Q: How does a binder grip a site where exposed hydrophobic side chains lie among charged ones?

A: It has to cover the nonpolar surface while leaving the charges paired or in water. Our target, a STAS domain-containing protein from Jatrophihabitans, poses that problem: its strands display tyrosine, methionine and valine, bordered by several arginines and an aspartate. All the structures and binding outcomes we discuss are computed rather than measured.

Q: The target sequence is MAASAPHEHRPAEAVPFVGVEVATLSADHLRASLRVTGTVLPSSAPMLTSVLRTHLASGRRYLRVDLAAASVTDPEVIQTLVAARRSVSALGGMLVFDNAGPRVVDAIRRATLYVRADQLTSAS

The starting minibinder, 65 residues long, is MSYRDRLTPEQRRLVEALLANPRGLGPAGEFLAERARKGTVLDDDVQQLIDQIPDRVEEYIRAAE

The predicted pose of the binder on its target:
């Protein structure tokens, strides 16, 4: 009896990556609430979208991502989040970002509505 | 500054109706009502619900008024 028993079958709710954590705070059959901790970079944003995709595959359609403990300022990351929001909306669901910083909020606003030309004018 | 200050009149009426009767528009309405109670809802989130089911929203608001 020389075989070592592997532990590859243990489910892991969150596996920390350097600099970013994504934790599921709660979930039911339709909804999930997540928290992101740390600075989200282009190299780590796919971890967040992968977790979102897993919840969608489980049938969830109402996804809350709490950014209170996160730093999201990189333009490429912000575009990834906006695209994810659009993708969930296309499924008839809703992806929302609580406690988002102003860059994320501005990007959501621009993506939801056309750019309004009269709002770009400044007095000289 | 409260999120309510950024809502259009239609969006405000919907949020107020949802806070009073959160079950009236199904799971999406309940999701927004929870966030409205916490004060974290965005006007764009409210507008997304209006855009998804505009006739149901209109009838729901009228019934609440």

Every substitution is in the binder, and each round is compared with the baseline, the best design so far. What happens to binding with P27I, A28Q and L49F? In helix 2, Pro27 rests on target Leu30 and Tyr62, and Ala28 on Tyr62. In helix 3, Leu49 grazes target Met94.

A: Predicted binding gets much weaker, so the start remains the baseline. Ile27 adds target Arg31, while Gln28 and Phe49 both lie against Met94. These extra contacts don't explain the loss.

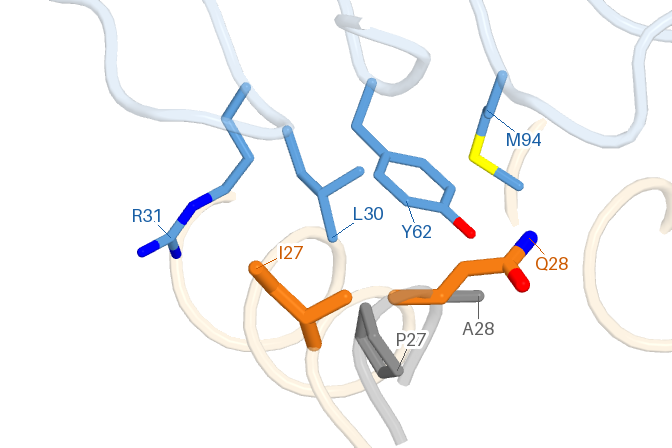
P27I and A28Q beside target Leu30, Arg31, Tyr62 and Met94, with old side chains gray, new ones orange and target residues blue. These views use one predicted model apiece and draw its polar contacts as dashes; the discussion ignores those that don't recur across predictions.

Q: Where does R35Q with K38R stand? In helix 2, Arg35 touches target Val96 and pairs with Asp98, while Lys38 sits near the target's positive Arg64.

A: Ahead in the predictions, and both substitutions carry forward. Gln35 hydrogen-bonds to target Arg64 and Asp98, Arg38 takes over the Asp98 salt bridge, and binder Glu34 gains one with Arg64. This may accommodate the two opposite target charges better.

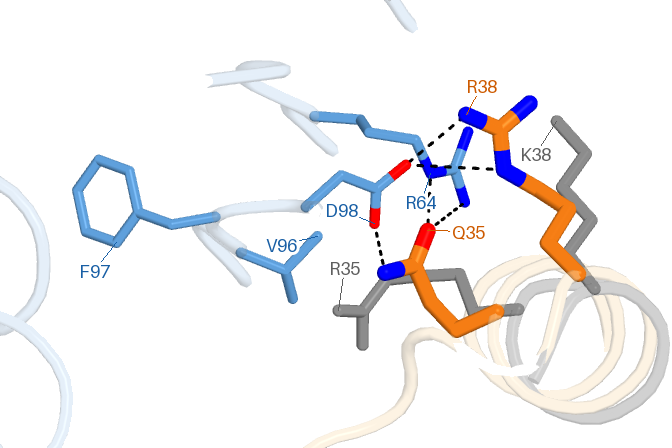
R35Q and K38R beside target Arg64, Val96 and Asp98.

Q: Would A28K with L42A outcompete that baseline? Ala28 touches target Tyr62, and Leu42, in a loop, touches target Val105.

A: No, it is predicted to lose. Lys28 keeps Tyr62 and hydrogen-bonds to the backbone of target Gly92, but Ala42 has no lasting contact. The lost hydrophobic packing may matter, though neither substitution is isolated.

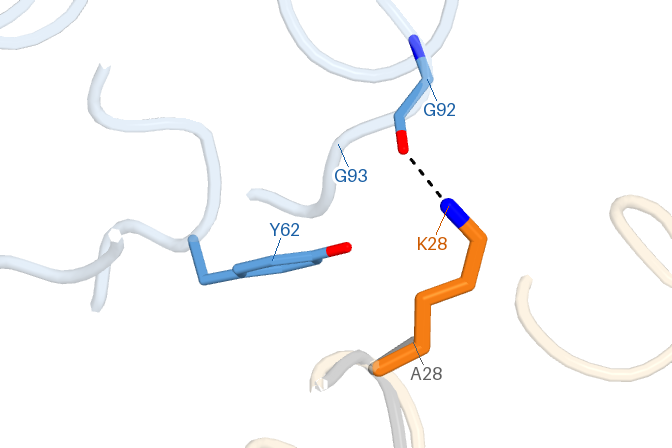
A28K beside target Tyr62, Gly92 and Gly93.

Q: What happens with L42Q alone, replacing the leucine against target Val105?

A: Modelled binding weakens. Gln42 only brushes target Val105 and Arg109, apparently giving up a nonpolar contact for little in return.

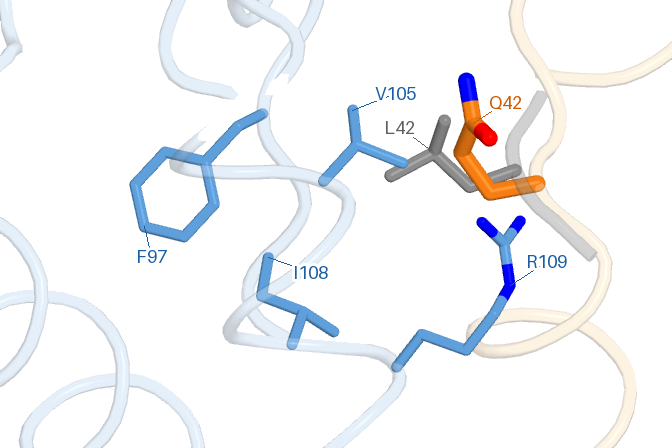
L42Q beside target Val105, Ile108 and Arg109.

Q: Where do A28M, T40N and L42Q together stand? Ala28 touches target Tyr62, loop residue Thr40 hydrogen-bonds to target Asp98, and Leu42 meets target Val105.

A: They are predicted to come out ahead, and all three join the baseline. Met28 spreads over target Tyr62, Gly93 and Met94. Asn40 touches Asp98 without the hydrogen bond, and Gln42 makes only glancing contacts. Methionine's wider coverage is a plausible contributor, but the credit can't be divided. A substitution that loses alone can still belong to a winning set.

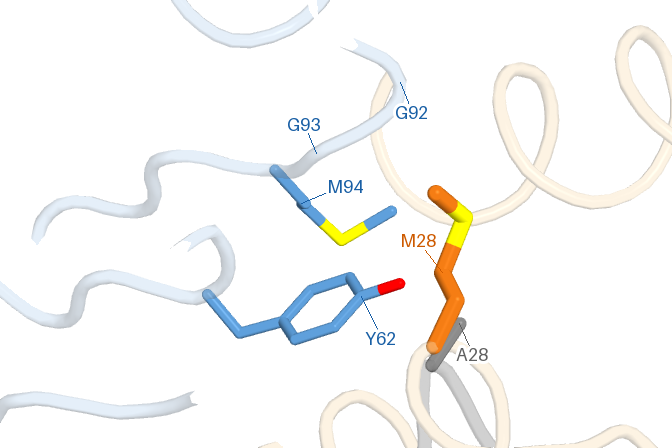
A28M beside target Tyr62, Gly93 and Met94.

Q: Would R38G beat this baseline? Arg38 lies against target Arg64, positive beside positive.

A: No, it is expected to lose badly. Gly38 makes no steady contact. Any relief from repulsion is probably outweighed by lost packing and glycine's tendency to loosen a helix.

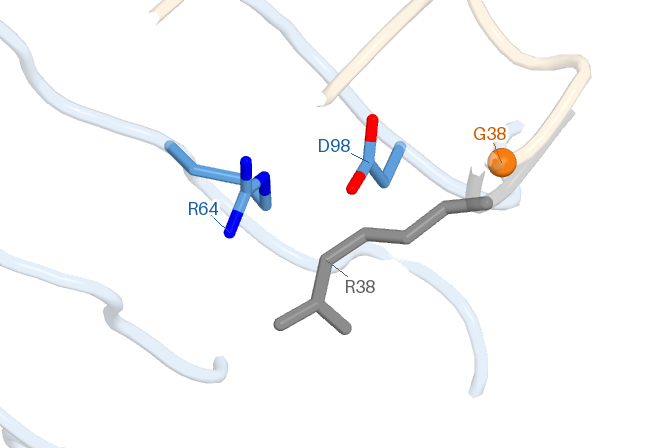
R38G beside target Arg64 and Asp98.

Q: What do E30K and D44R do to binding? Glu30 in helix 2 pairs with target Arg31. Asp44 in helix 3 pairs with target Arg85 and hydrogen-bonds to Thr112.

A: Predicted binding falls sharply, and the binder can't be placed reliably, so its new contacts are unknown. Both substitutions put a positive charge where an acid faces an arginine, making repulsion a likely cause.

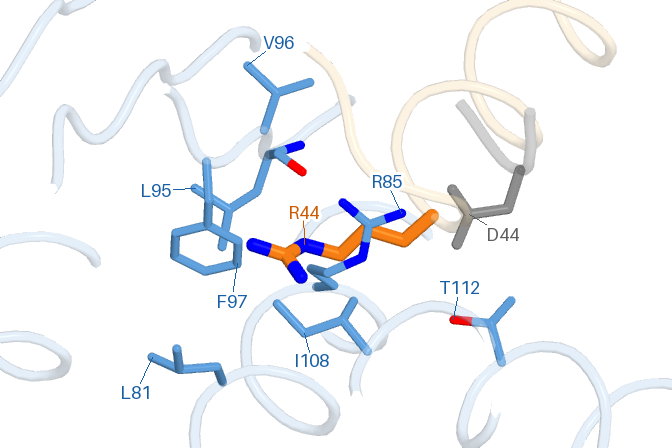
D44R laid onto the baseline pose, near target Arg85, Ile108 and Thr112.

Q: Where does Q35R stand? Gln35 currently rests on target Val96.

A: Far behind, by prediction. Arg35 keeps Val96 and forms a salt bridge with target Asp98, but also approaches target Arg64. With binder Arg38 nearby, the crowding of positive charge probably costs more than the bridge returns.

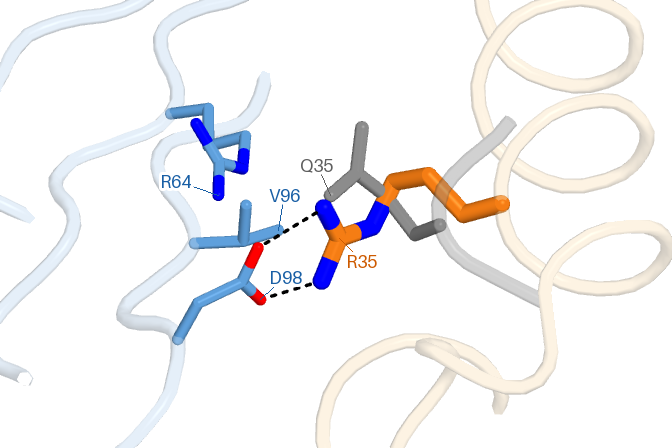
Q35R beside target Arg64, Val96 and Asp98.

Q: Would Q35R with Q42K outcompete the baseline? Gln35 sits on target Val96, and Gln42 skims target Arg85, Val105 and Ile108.

A: No, it is predicted to fare far worse, with no dependable binding pose. Adding two positive charges against an arginine-rich surface is a plausible reason.

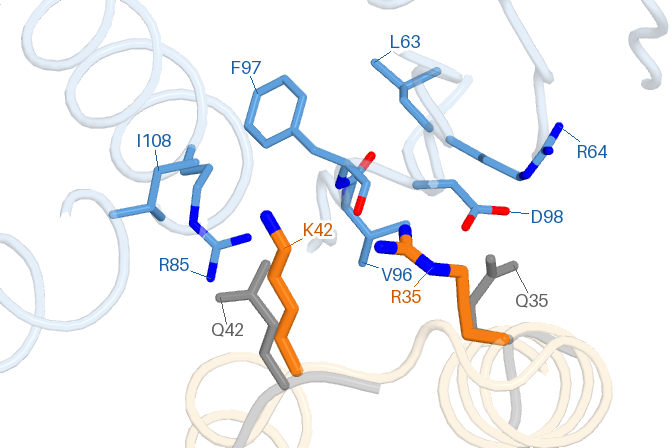
Q35R and Q42K laid onto the baseline pose, near target Arg64, Arg85, Val96 and Asp98.

Q: What happens with M28A, D43F and Q52S? Met28 covers target Tyr62, Gly93 and Met94. In helix 3, Asp43 pairs with target Arg109, and Gln52 grazes target Ser89, Gly92 and Gly93.

A: Computed binding gets weaker. Ala28 retains only Tyr62, Phe43 trades the salt bridge for packing against target Arg109 and Leu113, and Ser52 loses contact. Binder Asp44 also loses its bridge to Arg85. The reduced coverage at position 28 may contribute, among several possible causes.

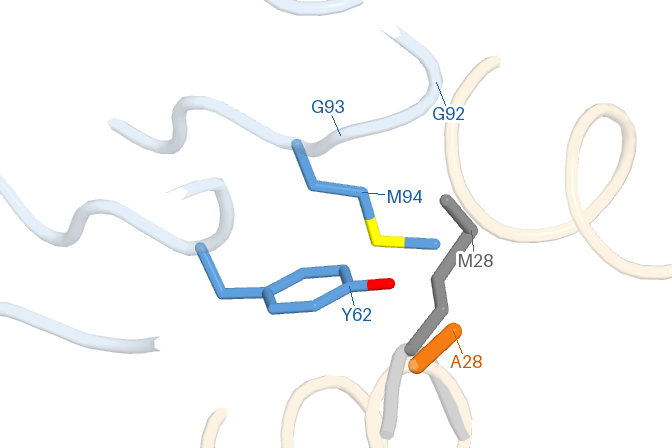
M28A beside target Tyr62, Gly93 and Met94.

Q: How does F31L compare? Phe31 in helix 2 contacts target Tyr62, Leu63, Arg64, Met94 and Val96.

A: It falls behind in the predictions. Leu31 keeps Tyr62, Met94 and Val96 but misses Leu63 and Arg64. Leucine is hydrophobic too, yet seems unable to cover the strands as the broad ring does.

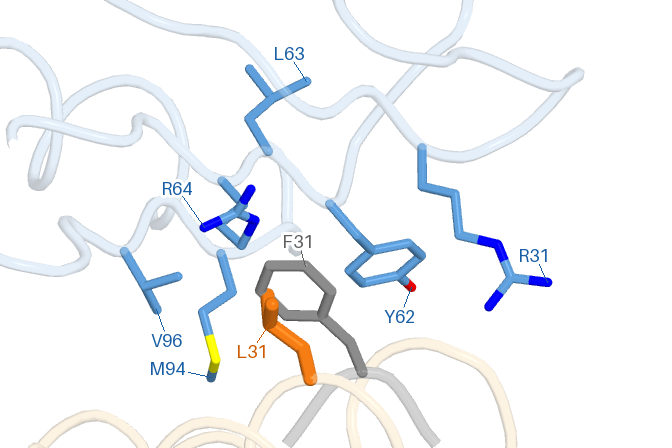
F31L beside target Tyr62, Leu63, Arg64, Met94 and Val96.

Q: Would M28E, N40D and D44T win against the baseline? Met28 covers the patch around target Tyr62, Asn40 touches target Asp98, and Asp44 engages target Arg85 and Thr112.

A: No, a large loss is predicted. Glu28 hydrogen-bonds to Tyr62 but leaves target Gly93 and Met94. Asp40 disengages from Asp98, perhaps repelled. Thr44 meets target Ile108 and Arg109, with a backbone hydrogen bond to Arg85 in place of the salt bridge. Even on an arginine-rich target, acids apparently need the right positions.

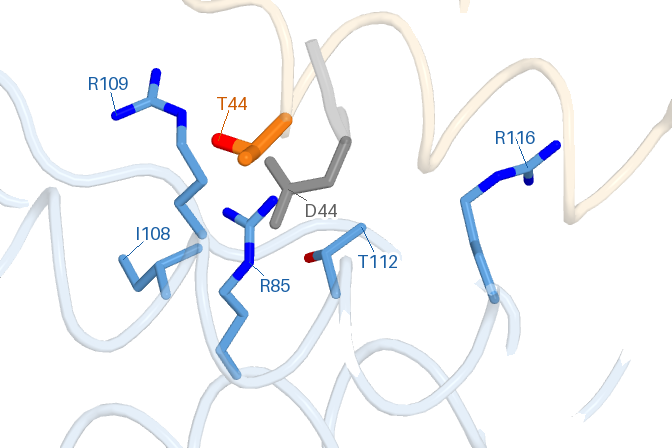
D44T beside target Arg85, Ile108, Arg109 and Thr112.

Q: What happens if we go with Q35W and N40K? Gln35 touches target Val96, and Asn40 target Asp98.

A: Binding is predicted to weaken greatly. Trp35 lies across target Arg64, Val96 and Asp98, and Lys40 forms a salt bridge with Asp98, while binder Arg38 loses its packing against Arg64. The newcomers may disturb a useful neighbor, though the contacts alone don't explain so large a drop.

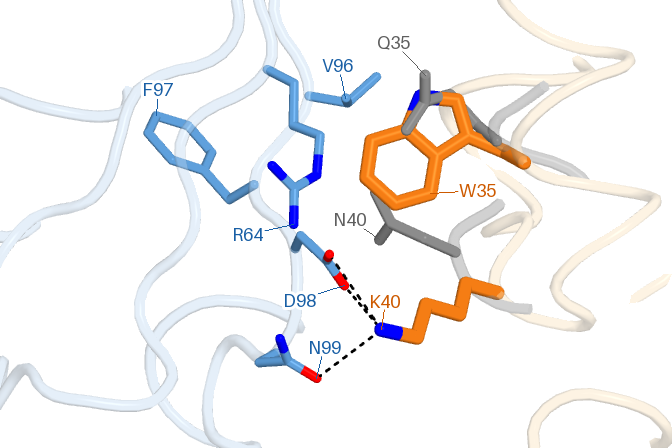
Q35W and N40K beside target Arg64, Val96 and Asp98.

Q: Where do R6K, E30L and L32A leave us? Loop residue Arg6 is near target Arg109. In helix 2, Glu30 pairs with target Arg31 and Leu32 touches target Met94.

A: Far behind the baseline in modelled binding. Lys6 rests against Arg109, but Leu30 and Ala32 make no stable contact, and binder Gln48 leaves Met94 too. Losing a salt bridge while uncovering the methionine could account for it.

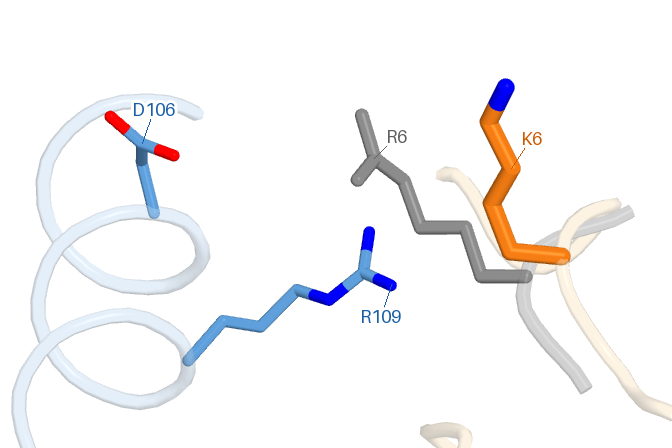
R6K beside target Asp106 and Arg109.

Q: Would F31R outcompete the baseline? It replaces the ring lying among target Tyr62, Arg64, Met94 and Val96.

A: No, it is expected to lose heavily, and no trustworthy pose emerges. Presumably a positive charge is poorly tolerated on a nonpolar patch beside Arg64.

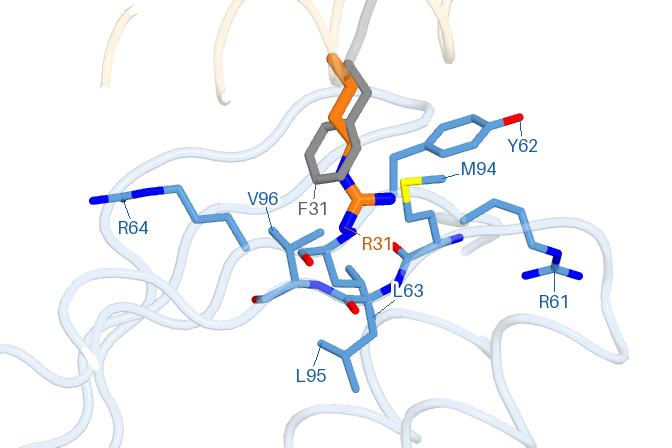
F31R laid onto the baseline pose, near target Tyr62, Arg64, Met94 and Val96.

Q: What does N40V do? Asn40 sits against target Asp98.

A: It weakens predicted binding. Val40 hardly reaches Asp98, and a branched nonpolar side chain probably suits that carboxylate less well than an amide does.

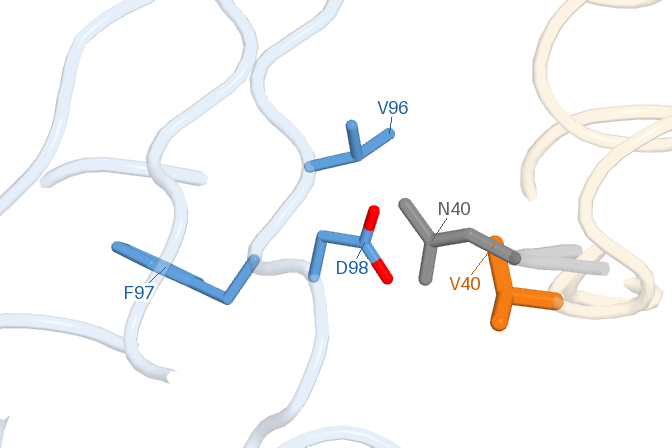
N40V beside target Val96, Phe97 and Asp98.

Q: Where does F31V with D43V stand? Phe31 spans the target's strands, and Asp43 pairs with target Arg109.

A: Far behind, as computed. Val31 misses target Leu63 and Arg64, and Val43 only grazes Arg109. Binder Glu34 and Asp44 lose their salt bridges as well. This fits a need for the ring at position 31, although D43V may share the blame.

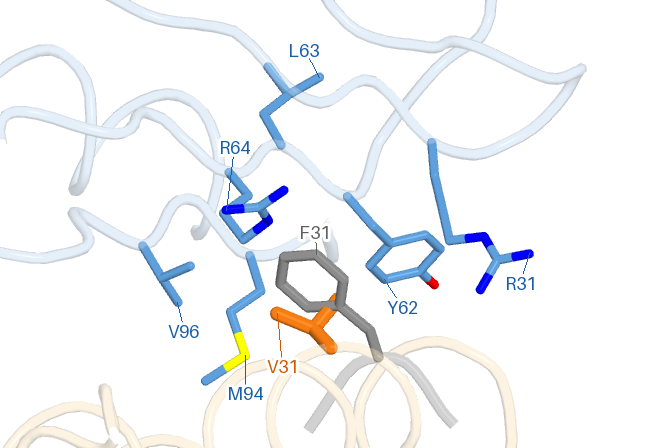
F31V beside target Tyr62, Leu63, Arg64, Met94 and Val96.

Q: Would D43E beat the baseline? It lengthens the acid paired with target Arg109.

A: Yes, it is predicted to, and it carries forward. Yet Glu43 only brushes Arg109, without the salt bridge, so the contacts don't explain the gain. Glutamate generally favors helices more than aspartate does, and might steady helix 3.

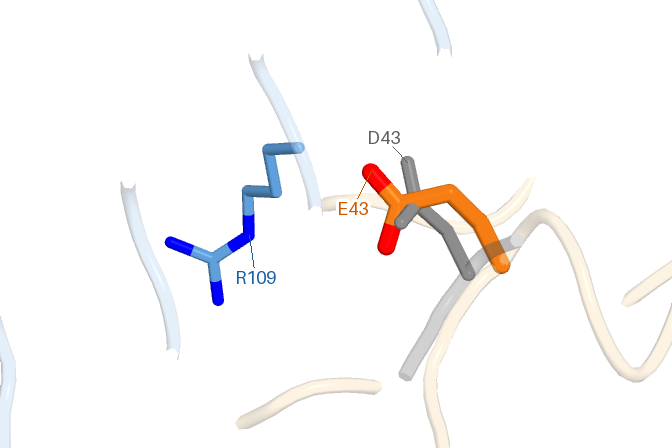
D43E beside target Arg109.

Q: What happens with R6E and R38K? Arg6 lies against target Arg109, while Arg38 leans on target Arg64 and pairs with Asp98.

A: Predicted binding gets much weaker. Glu6 finds no steady partner, despite being opposite in charge to Arg109. Lys38 keeps the Asp98 bridge and remains near Arg64 but no longer packs against it. Arginine's flat end may provide useful contact even beside a like charge, though the two effects can't be separated.

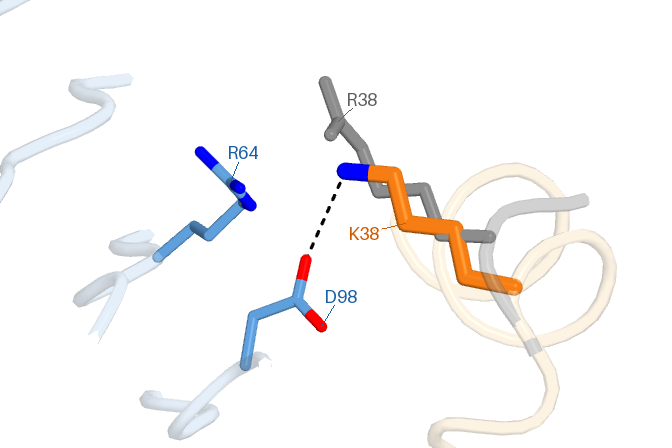
R38K beside target Arg64 and Asp98.

Q: Which design is best overall?

A: The one carrying A28M, R35Q, K38R, T40N, L42Q and D43E. It is predicted to bind far better than the start, with a confidently modelled interface.

Its sequence is MSYRDRLTPEQRRLVEALLANPRGLGPMGEFLAEQARRGNVQEDDVQQLIDQIPDRVEEYIRAAE

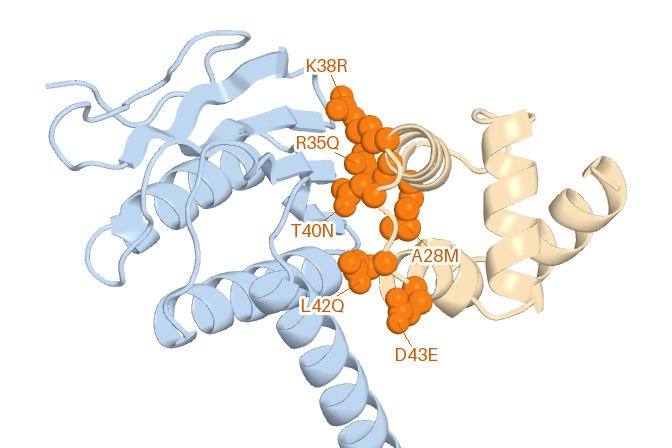
The final complex, with the target pale blue, the binder pale orange and side chains that differ from the start as orange spheres.

Q: So what does this target want from a binder?

A: The predictions favor a hydrophobic face on helix 2 covering target Tyr62, Met94 and Val96. Binder Phe31 is its center, outperforming both leucine and arginine in single substitutions. Pro27, Met28 and Leu32 surround it, though their individual worth is less certain.

Beside target Arg64 and Asp98, the favored binder residues are a neutral glutamine at 35, a long arginine at 38 and a small polar asparagine at 40. Acids meet the outer arginines: binder Glu34 pairs with target Arg31, and binder Asp44 and Asp45 with target Arg85. Binder Gln48 adds hydrogen bonds to target Ser89 and the Gly93 backbone, and glutamate is preferred over aspartate at binder position 43.

The predictions disfavor shrinking the hydrophobic center, reversing the acids that face arginines, removing the side chain at 38 or putting arginine at 35. They also suggest judging any new contact by its surroundings, since an added salt bridge can come with weaker predicted binding.